# Fitting a minibinder to a tyrosine recombinase surface

How do you get a small helical protein to hold on to a surface where greasy side chains sit right beside charged ones? Covering hydrocarbon is usually rewarding, but covering a charge means stripping away its water and offering something in return. That is the problem posed by the strands and loops of our target, a Tyr recombinase domain-containing protein from Eubacteriales.

Here is the target: MKLPNGYGSVTKLSGNRRKPYLARVTLGWITDEQTGKTVQNRVPLGTFKTKKEALQALAEYGANPYDIQNAAMTLAELYDKWTAAYFPTLESESSCRTIKSAWSYCHAIAGMRVKDLRARHIKGIMEDGYIIPSRGANKGEKVLASAGTKSRIKSMFNLMLDYALEYELVDKNYSRTFELSDDIIKEKEEAKRGHIIFQDSEMQTLWENVGKIRFVDWVLIQCYMGWRPQELAILELEDVHLEERYIVGGMKTQAGRHRMVPIHPKIFDLVKKNYDYALELGSHRLFNDPDSPKGGMAITYDKYAGRFDKVITALKLRDDHRPHDPRMTFITMAKKAEVDEYTIKKLVGHRITDITEAAYTDRDLEWLRAELEKIP

And here is our starting binder, with 68 residues and three helices: MTYADLTRSEQFHYAKATDDFFEEIERLQADPETTRRIAERYERELRRAGRPRVARVFRQMADALLAD

Here is the predicted structure of the unmutated complex.
């Protein structure tokens, strides 16, 4: 939108200044209600090194008619202003603490100008934002945002940037230009749920349909090895040791975890079949979806979750099963078989206080296998 | 605190103070040191007149003007 003539002015300040060109915008006339006196409402936009820069600032202001003094407002200043208005409207102190907690992860971008904030910065702080707790098991260590905390960070930005939009501090609420990823949503739901395992009848149905319904073998492999669905999807062919009957895998989210999991005898032939198929394809992955647009190679977590849902539906299993449930089934089967509790933690990649040394790898494998094979 | 947080009456006094300030530093051909002293006087006068919120916004503008 083009601004009217006389909308602002540029004057050169005396005194041999580094930024001598003053830009002021004219916001009309303003009257003192008590005295009736009227002055021109000329508000300083800033000072600039060149007249061209000052004129560009006036033109930019005209395209974005925001409060001039807010042009340099930082995210931290917006947060303070927004929360001063918003917190009194909340019924509980717990709601305020939730917002303060989400904000505590955002210090890396707190000094950023609000007008420069984009979706990529909000996504970035959701992924890389951290706190350093003063208490508890993680005292003094960087703690990244959980899926629940990432959701609360985005919700905070949605609200704070709605406020900024209402007060014309931004042109757009970039927090509302993207949705939470499916991975974050699923991780939140899995964190809330108690155990939902495959019951004995459901396990029997899976075994009766292996080789008849595609991907049933993947679900069974997950049930007998305890992989998280994300871990299963990324298992690499070079980490499968058929001769010694184990697989190395794990998520890197906790300092690059890599763990050995023995291949249970009941699913060995299923693993070998997938291994041989991957060799024929020339794939680097153990699990390959024939319908993958990448030449039938690999699978993403999202695609596995969809395939898992199709297996559940086709076999008429309990319809609220989720891709994490086979891992919970593994843990339950192992406990029922009286597998050693520390062995279960090691197999599923839970924290163990004792360190593992390379010199103990073969001894650990034989022990892990003996324990795992207690599962019928 | 920003200009937008000011009441309409406060915005009037801010507009007048800034207009008078820039007229004075132009008339005196003030260098940055003299500009700082004049800005400090305007801030003090706004506070003495019972306008501490206007004085705060004025100081923020003056600090930005004089920042390197």
């Amino acid at each position: 939108m083009k601004l009217p003539n006389g909308y602002g002015s540029v004057t050169k300040l005396s005194g041999n200044r580094r930024k001598p060109y003053l830009a002021r915008v004219t916001l009309g006339w303003i009257t003192d209600e008590q005295t009736g006196k009227t002055v021109q409402n000329r508000v300083p936009l800033g000072t600039f090194k060149t007249k061209k820069e000052a004129l560009q600032a006036l033109a930019e202001y005209g395209a974005n008619p925001y409060d001039i003094q807010n042009a340099a407002m930082t995210l931290a200043e917006l947060y303070d202003k927004w929360t001063a208005a918003y917190f009194p409207t909340l019924e509980s102190e717990s709601s305020c603490r939730t917002i303060k907690s989400a904000w505590s992860y955002c210090h890396a971008i707190a000094g950023m100008r609000v007008k420069d904030l984009r979706a990529r910065h909000i996504k970035g702080i959701m992924e890389d934002g951290y706190i350093i707790p003063s208490r508890g098991a993680n005292k003094g260590e960087k703690v990244l945002a959980s899926a629940g905390t990432k959701s609360r960070i985005k919700s905070m930005f949605n609200l704070m940037l709605d406020y900024a939009l209402e007060y014309e501090l931004v042109d757009k609420n970039y927090s509302r230009t993207f949705e939470l990823s499916d991975d974050i949503i699923k991780e939140k739901e899995e964190a809330k749920r108690g155990h939902i395992i495959f019951q004995d009848s459901e396990m029997q149905t899976l075994w009766e349909n292996v080789g008849k319904i595609r991907f049933v073998d993947w679900v069974l492999i997950q049930c007998y090895m305890g992989w998280r669905p994300q871990e299963l999807a990324i298992l690499e062919l070079e980490d499968v040791h058929l001769e010694e009957r184990y697989i190395v895998g794990g998520m890197k989210t906790q300092a690059g975890r890599h763990r050995m999991v023995p291949i249970h005898p009941k699913i060995f032939d299923l693993v070998k079949k997938n291994y041989d198929y991957a060799l024929e394809l020339g794939s680097h992955r153990l699990f390959n979806d024939p319908d993958s647009p990448k030449g039938g190679m690999a699978i993403t977590y999202d695609k596995y979750a969809g395939r898992f849902d199709k297996v559940i539906t086709a076999l008429k299993l309990r319809d609220d099963h989720r891709p994490h449930d086979p891992r919970m089934t593994f843990i339950t089967m192992a406990k029922k078989a009286e597998v050693d509790e520390y062995t279960i933690k090691k197999l599923v990649g839970h924290r163990i206080t004792d360190i593992t040394e390379a010199a103990y790898t073969d001894r650990d494998l034989e022990w892990l296998r003996a324990e795992l094979e207690k599962i019928p | 605190m920003t200009y937008a947080d000011l009441t309409r009456s406060e915005q009037f006094h801010y507009a007048k103070a800034t207009d008078d300030f820039f007229e004075e530093i132009e008339r005196l051909q003030a260098d940055p040191e003299t500009t700082r002293r004049i800005a400090e006087r305007y801030e003090r006068e706004l506070r003495r007149a019972g306008r501490p919120r206007v004085a705060r916004v004025f100081r923020q503008m003056a600090d930005a003007l004089l920042a390197d």

Every structure and every change in binding I describe is computed, not measured. We compare each mutant with the current lead, the best design so far.

## 1. Q11R

We begin in the binder's first helix, where Gln11 only grazes the target's Ile30. Relative to the starting design, Q11R seems to leave predicted complex formation unaffected, so we set it aside.

The arginine merely brushes the target's Ile30 and Glu166. The pose shifts: binder Arg8 gains a salt bridge to target Glu33, while binder Gln29 loses touch with target Ser14. Perhaps these changes cancel.

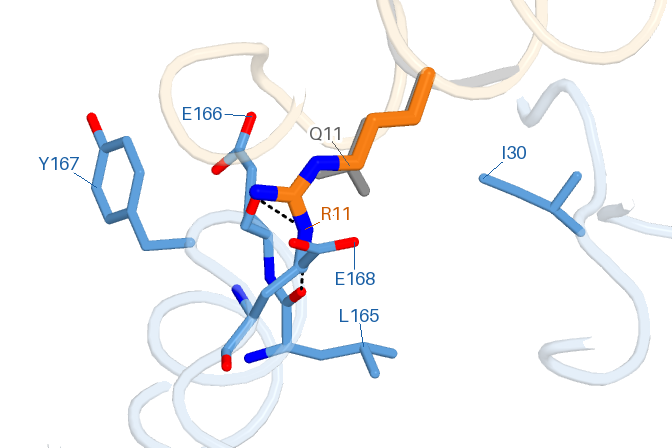
Q11R near target Ile30 and Glu166, with the old binder laid onto the new pose, the old side chain gray, the new one orange and target residues blue. Throughout, dashed lines are the polar contacts of just the one model drawn; a bond that most other predictions lack is treated as absent in the text.

## 2. M61I

Met61, in the binder's third helix, rests against target Pro44. In the prediction, the M61I mutant engages the target less strongly than the current lead does.

Isoleucine still sits against Pro44, so the contacts alone don't explain the loss. Possibly the long, flexible methionine fits the ring better than a branched side chain can.

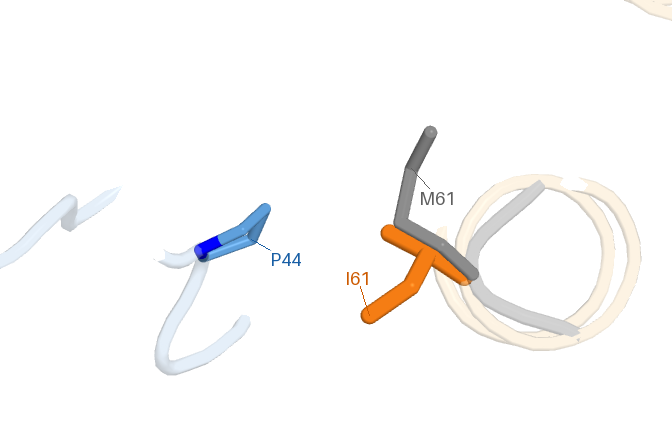
M61I beside target Pro44, with the old binder laid onto the new pose.

## 3. A15D

Back in the first helix, the binder's small Ala15 lies against target Asn41. The A15D mutant is predicted to be far less able to bind.

The complex no longer settles into a reliable arrangement, so I have no new contacts to describe. My inference is that a snug spot suited to a methyl group cannot accommodate a larger, charged carboxylate.

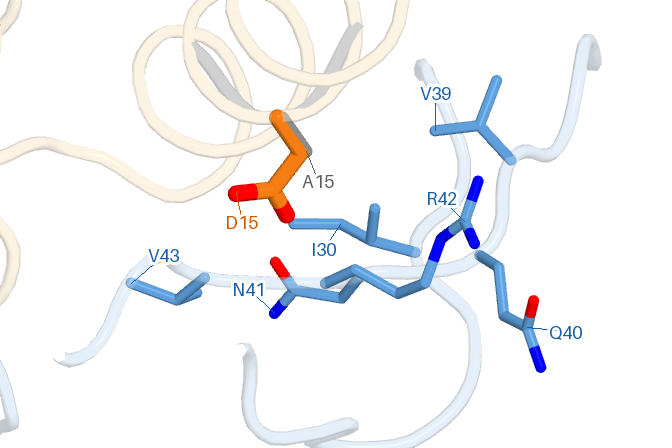
A15D laid onto the earlier pose, near target residues Val39 through Val43.

## 4. F12D+L65N

Binder Phe12, in the first helix, spreads over target Ile30, Thr31, Asp32, Lys37, Thr38 and Val39. Binder Leu65, in the third, leans on target Thr47. What F12D+L65N produces in the model is much weaker binding.

Again, no trustworthy pose emerges. Both mutations replace hydrocarbon with polar groups, probably sacrificing packing, but we cannot divide the blame between them.

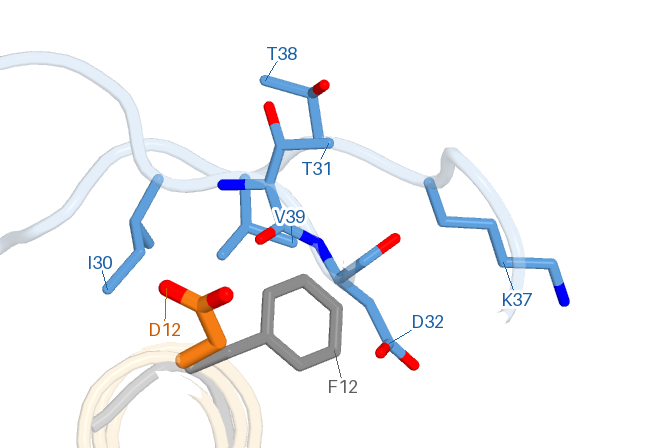
F12D laid onto the earlier pose, with target Ile30, Asp32, Lys37 and Val39.

## 5. L66A

Leu66, near the end of the binder's third helix, makes only glancing contact with target Arg17. With L66A applied, predicted binding is reduced.

The mutant's placement is uncertain, and so faint a contact hardly accounts for that. Bulk here may help support the binder's own helices or the edge of the interface.

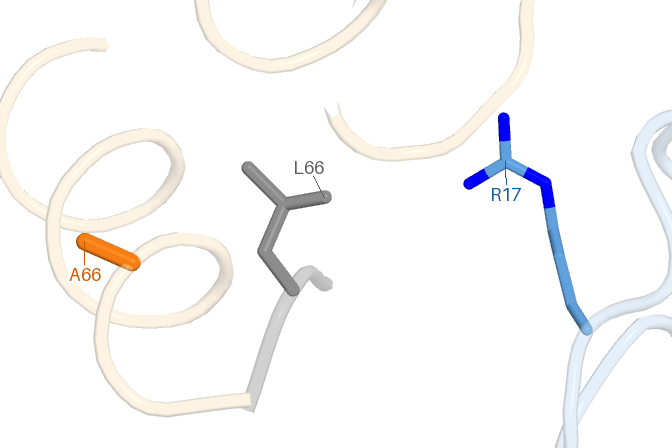
L66A laid onto the earlier pose, near target Arg17.

## 6. D31S

Asp31, in the loop after the binder's first helix, just reaches target Gly15 and Arg17. The D31S mutant is expected to keep about the affinity of the current lead, which remains our starting design.

Serine still skims Arg17. The aspartate has no salt bridge to give up, which may be why its charge seems dispensable.

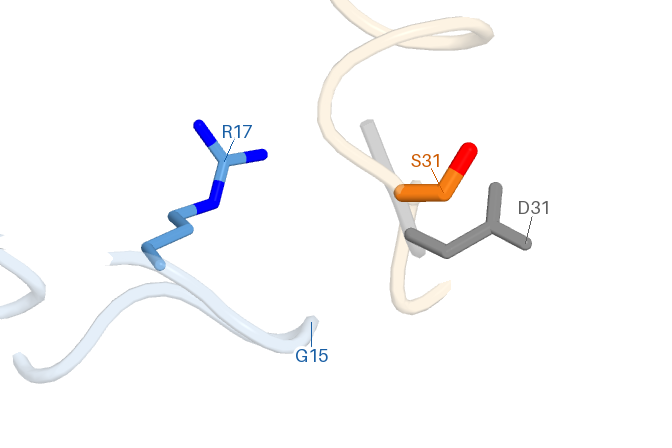
D31S with target Gly15 and Arg17.

## 7. D19N

Asp19, in the binder's first helix, forms salt bridges with target Arg24 and Arg42. Relative to the current lead, D19N seems to favor complex formation in the model, and we carry it forward.

The salt bridges disappear, and Asn19 hydrogen-bonds to the backbone of target Gln40. Binder Lys16 now meets target Val39, while binder Tyr3 and Arg8 lose their packing on target Val43 and Ile30, respectively.

Why might giving up salt bridges help? A neutral amide is cheaper to pull out of water, and unlike a carboxylate it can donate a hydrogen bond.

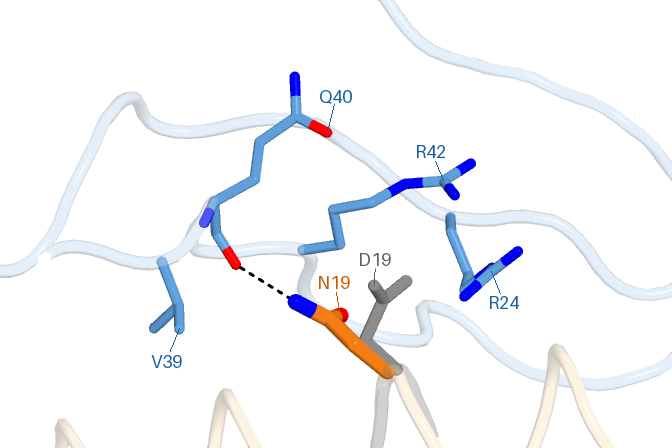
D19N with target Arg24, Val39, Gln40 and Arg42.

## 8. T2Y+A30L

Thr2, at the binder's amino terminus, has no lasting contact with the target. The binder's loop residue Ala30 makes a backbone hydrogen bond to target Arg17. The T2Y+A30L mutant is computed to engage the target less strongly than the current lead does.

Tyr2 finds no steady partner. Leu30 makes backbone hydrogen bonds to target Ser14 and Arg17, and binder Glu26 gains a hydrogen bond and packing with target Thr11, plus a salt bridge to Arg24. These added contacts don't explain the loss, and neither mutation is tested alone.

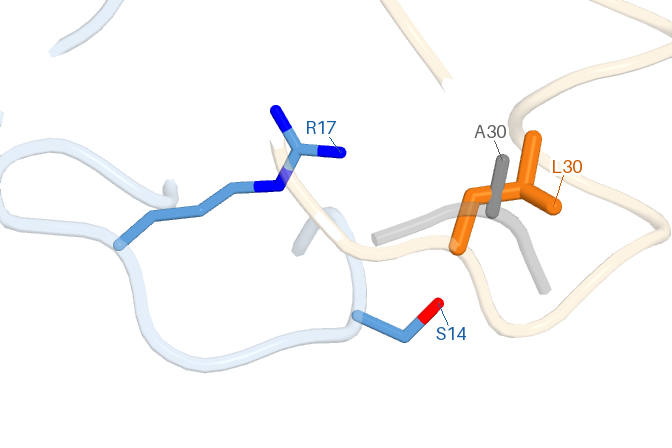
A30L with target Ser14 and Arg17.

## 9. L65I+L66F

In the current lead, binder Leu65 only brushes target Leu13, Leu22 and Thr47, and binder Leu66 grazes Arg17. L65I+L66F is predicted to leave the binder better able to bind, so both mutations join D19N.

Ile65 nestles against target Pro44 and Gly46 and makes a backbone hydrogen bond to Thr47. Phe66 settles onto target Leu13, although binder Lys16 lets go of Val39. Firmer hydrophobic packing is the likely reason, and the credit belongs to the pair.

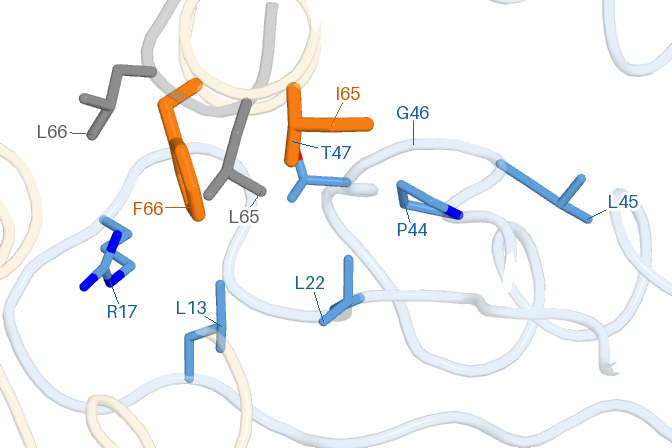
L65I+L66F near target Leu13, Pro44, Gly46 and Thr47, with the old binder laid onto the new pose.

## 10. F12V+Q60Y

Binder Phe12 still covers the target patch around Ile30 and Val39, while Gln60, in the third helix, has no steady partner on the target. What F12V+Q60Y produces is essentially unaltered predicted binding, and we keep the current lead.

Val12 holds on to target Ile30, Thr31 and Asp32 but no longer packs against Lys37, Thr38 or Val39. Tyr60 makes no lasting contact. A smaller hydrophobic group may suffice at position 12, unless the tyrosine compensates indirectly.

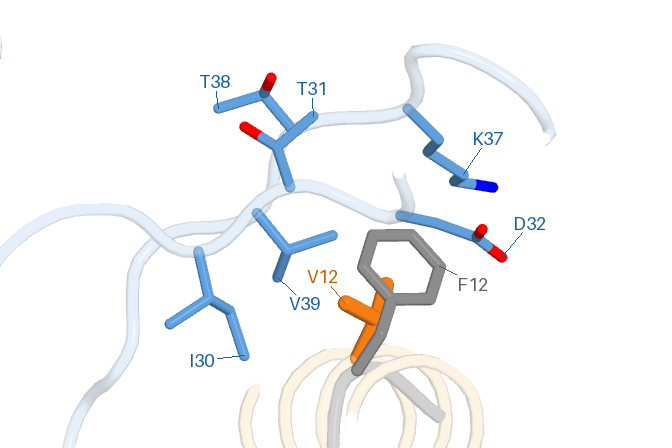
F12V with target Ile30 through Asp32 and Lys37 through Val39.

## 11. Y3T+E26I

Tyr3, in the binder's opening loop, now only skims target Ile30 and Asn41. Glu26, in its first helix, lies against target Thr11. With Y3T+E26I applied, modelled binding is enhanced, and this mutant becomes the current lead.

Thr3 has no steady target contact, and Ile26 keeps the packing on Thr11. Isoleucine may cover that threonine without the cost of desolvating a charge, though we cannot separate the two mutations.

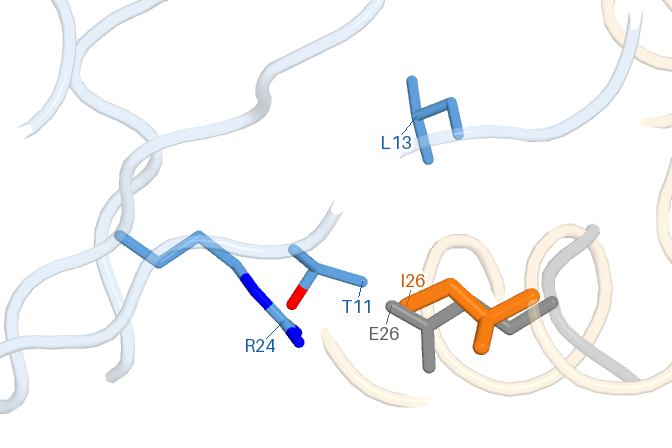
E26I with target Thr11, Leu13 and Arg24.

## 12. F12D+T35W

Binder Phe12 lies across target Ile30, Asp32, Lys37, Thr38 and Val39. Thr35, in the binder's second helix, hydrogen-bonds to target Arg17. The F12D+T35W mutant is expected to lose a great deal of affinity.

Asp12 retains only Ile30, and Trp35 has no steady contact. Binder Asn19 loses its bond to the Gln40 backbone and rests on target Val39, while binder Ala15 gains packing on target Asn41.

Both mutants containing F12D fare badly, suggesting that this patch resists a negative charge, though each carries a second mutation that could contribute.

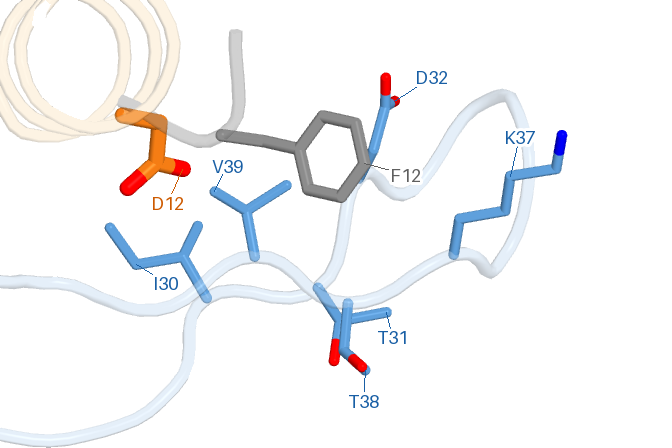
F12D with target Ile30, Asp32, Lys37, Thr38 and Val39.

## 13. A4G

Ala4, in the binder's opening loop, makes no lasting contact with the target. Relative to the current lead, A4G seems to leave predicted complex formation unaffected, so we keep alanine.

Glycine makes no steady contact either, so the missing methyl group probably matters little.

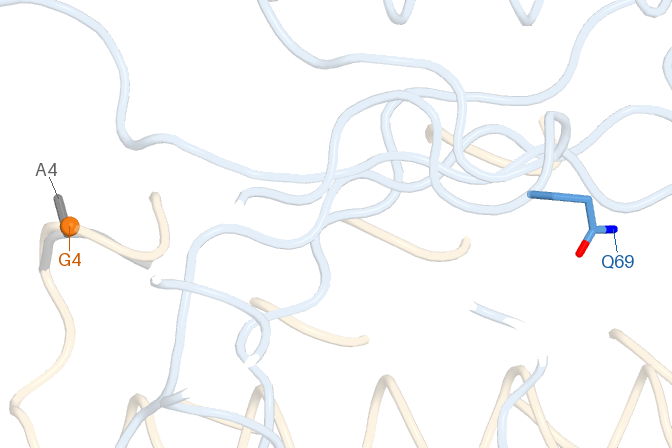
A4G with target Gln69.

## What this target asks of a binder

Our best design carries Y3T+D19N+E26I+L65I+L66F. It is predicted to bind far better than the start, with a confidently modelled interface.

Here is its sequence: MTTADLTRSEQFHYAKATNDFFEEIIRLQADPETTRRIAERYERELRRAGRPRVARVFRQMADAIFAD

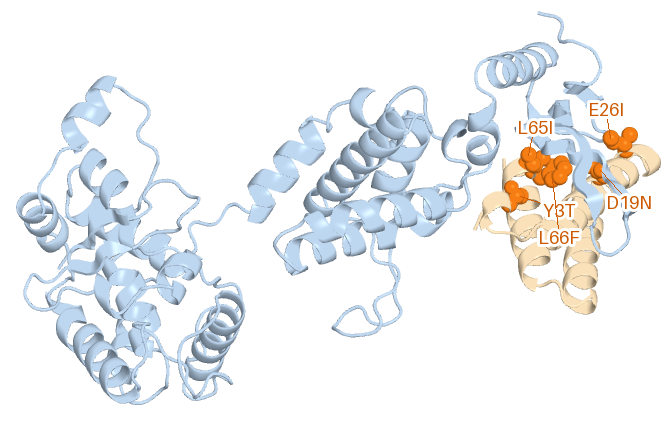
The whole final complex, with the target pale blue, the binder pale orange and side chains that differ from the start as orange spheres.

The predictions favor hydrophobic packing from the binder's first helix: phenylalanine, or perhaps valine, at 12 on the target's Ile30 patch, and isoleucine at 26 on Thr11. Binder Phe22, which we never vary, covers target Leu22, Arg24 and Pro44. In the third helix, they favor Met61 on target Pro44, together with the Ile65 and Phe66 pair reaching Pro44, Gly46 and Leu13.

Among polar contacts, they favor neutral Asn19 bonding to the target's Gln40 backbone. The best design also holds target Arg17 through the binder's Ala30 backbone, Pro32 and Thr35, and pairs binder Arg8 with target Glu33.

They disfavor aspartate at binder position 15 and probably 12, isoleucine at 61 and alanine at 66. For all its arginines, this site appears in the models to reward close packing and a well-placed neutral hydrogen bond more than negative charge.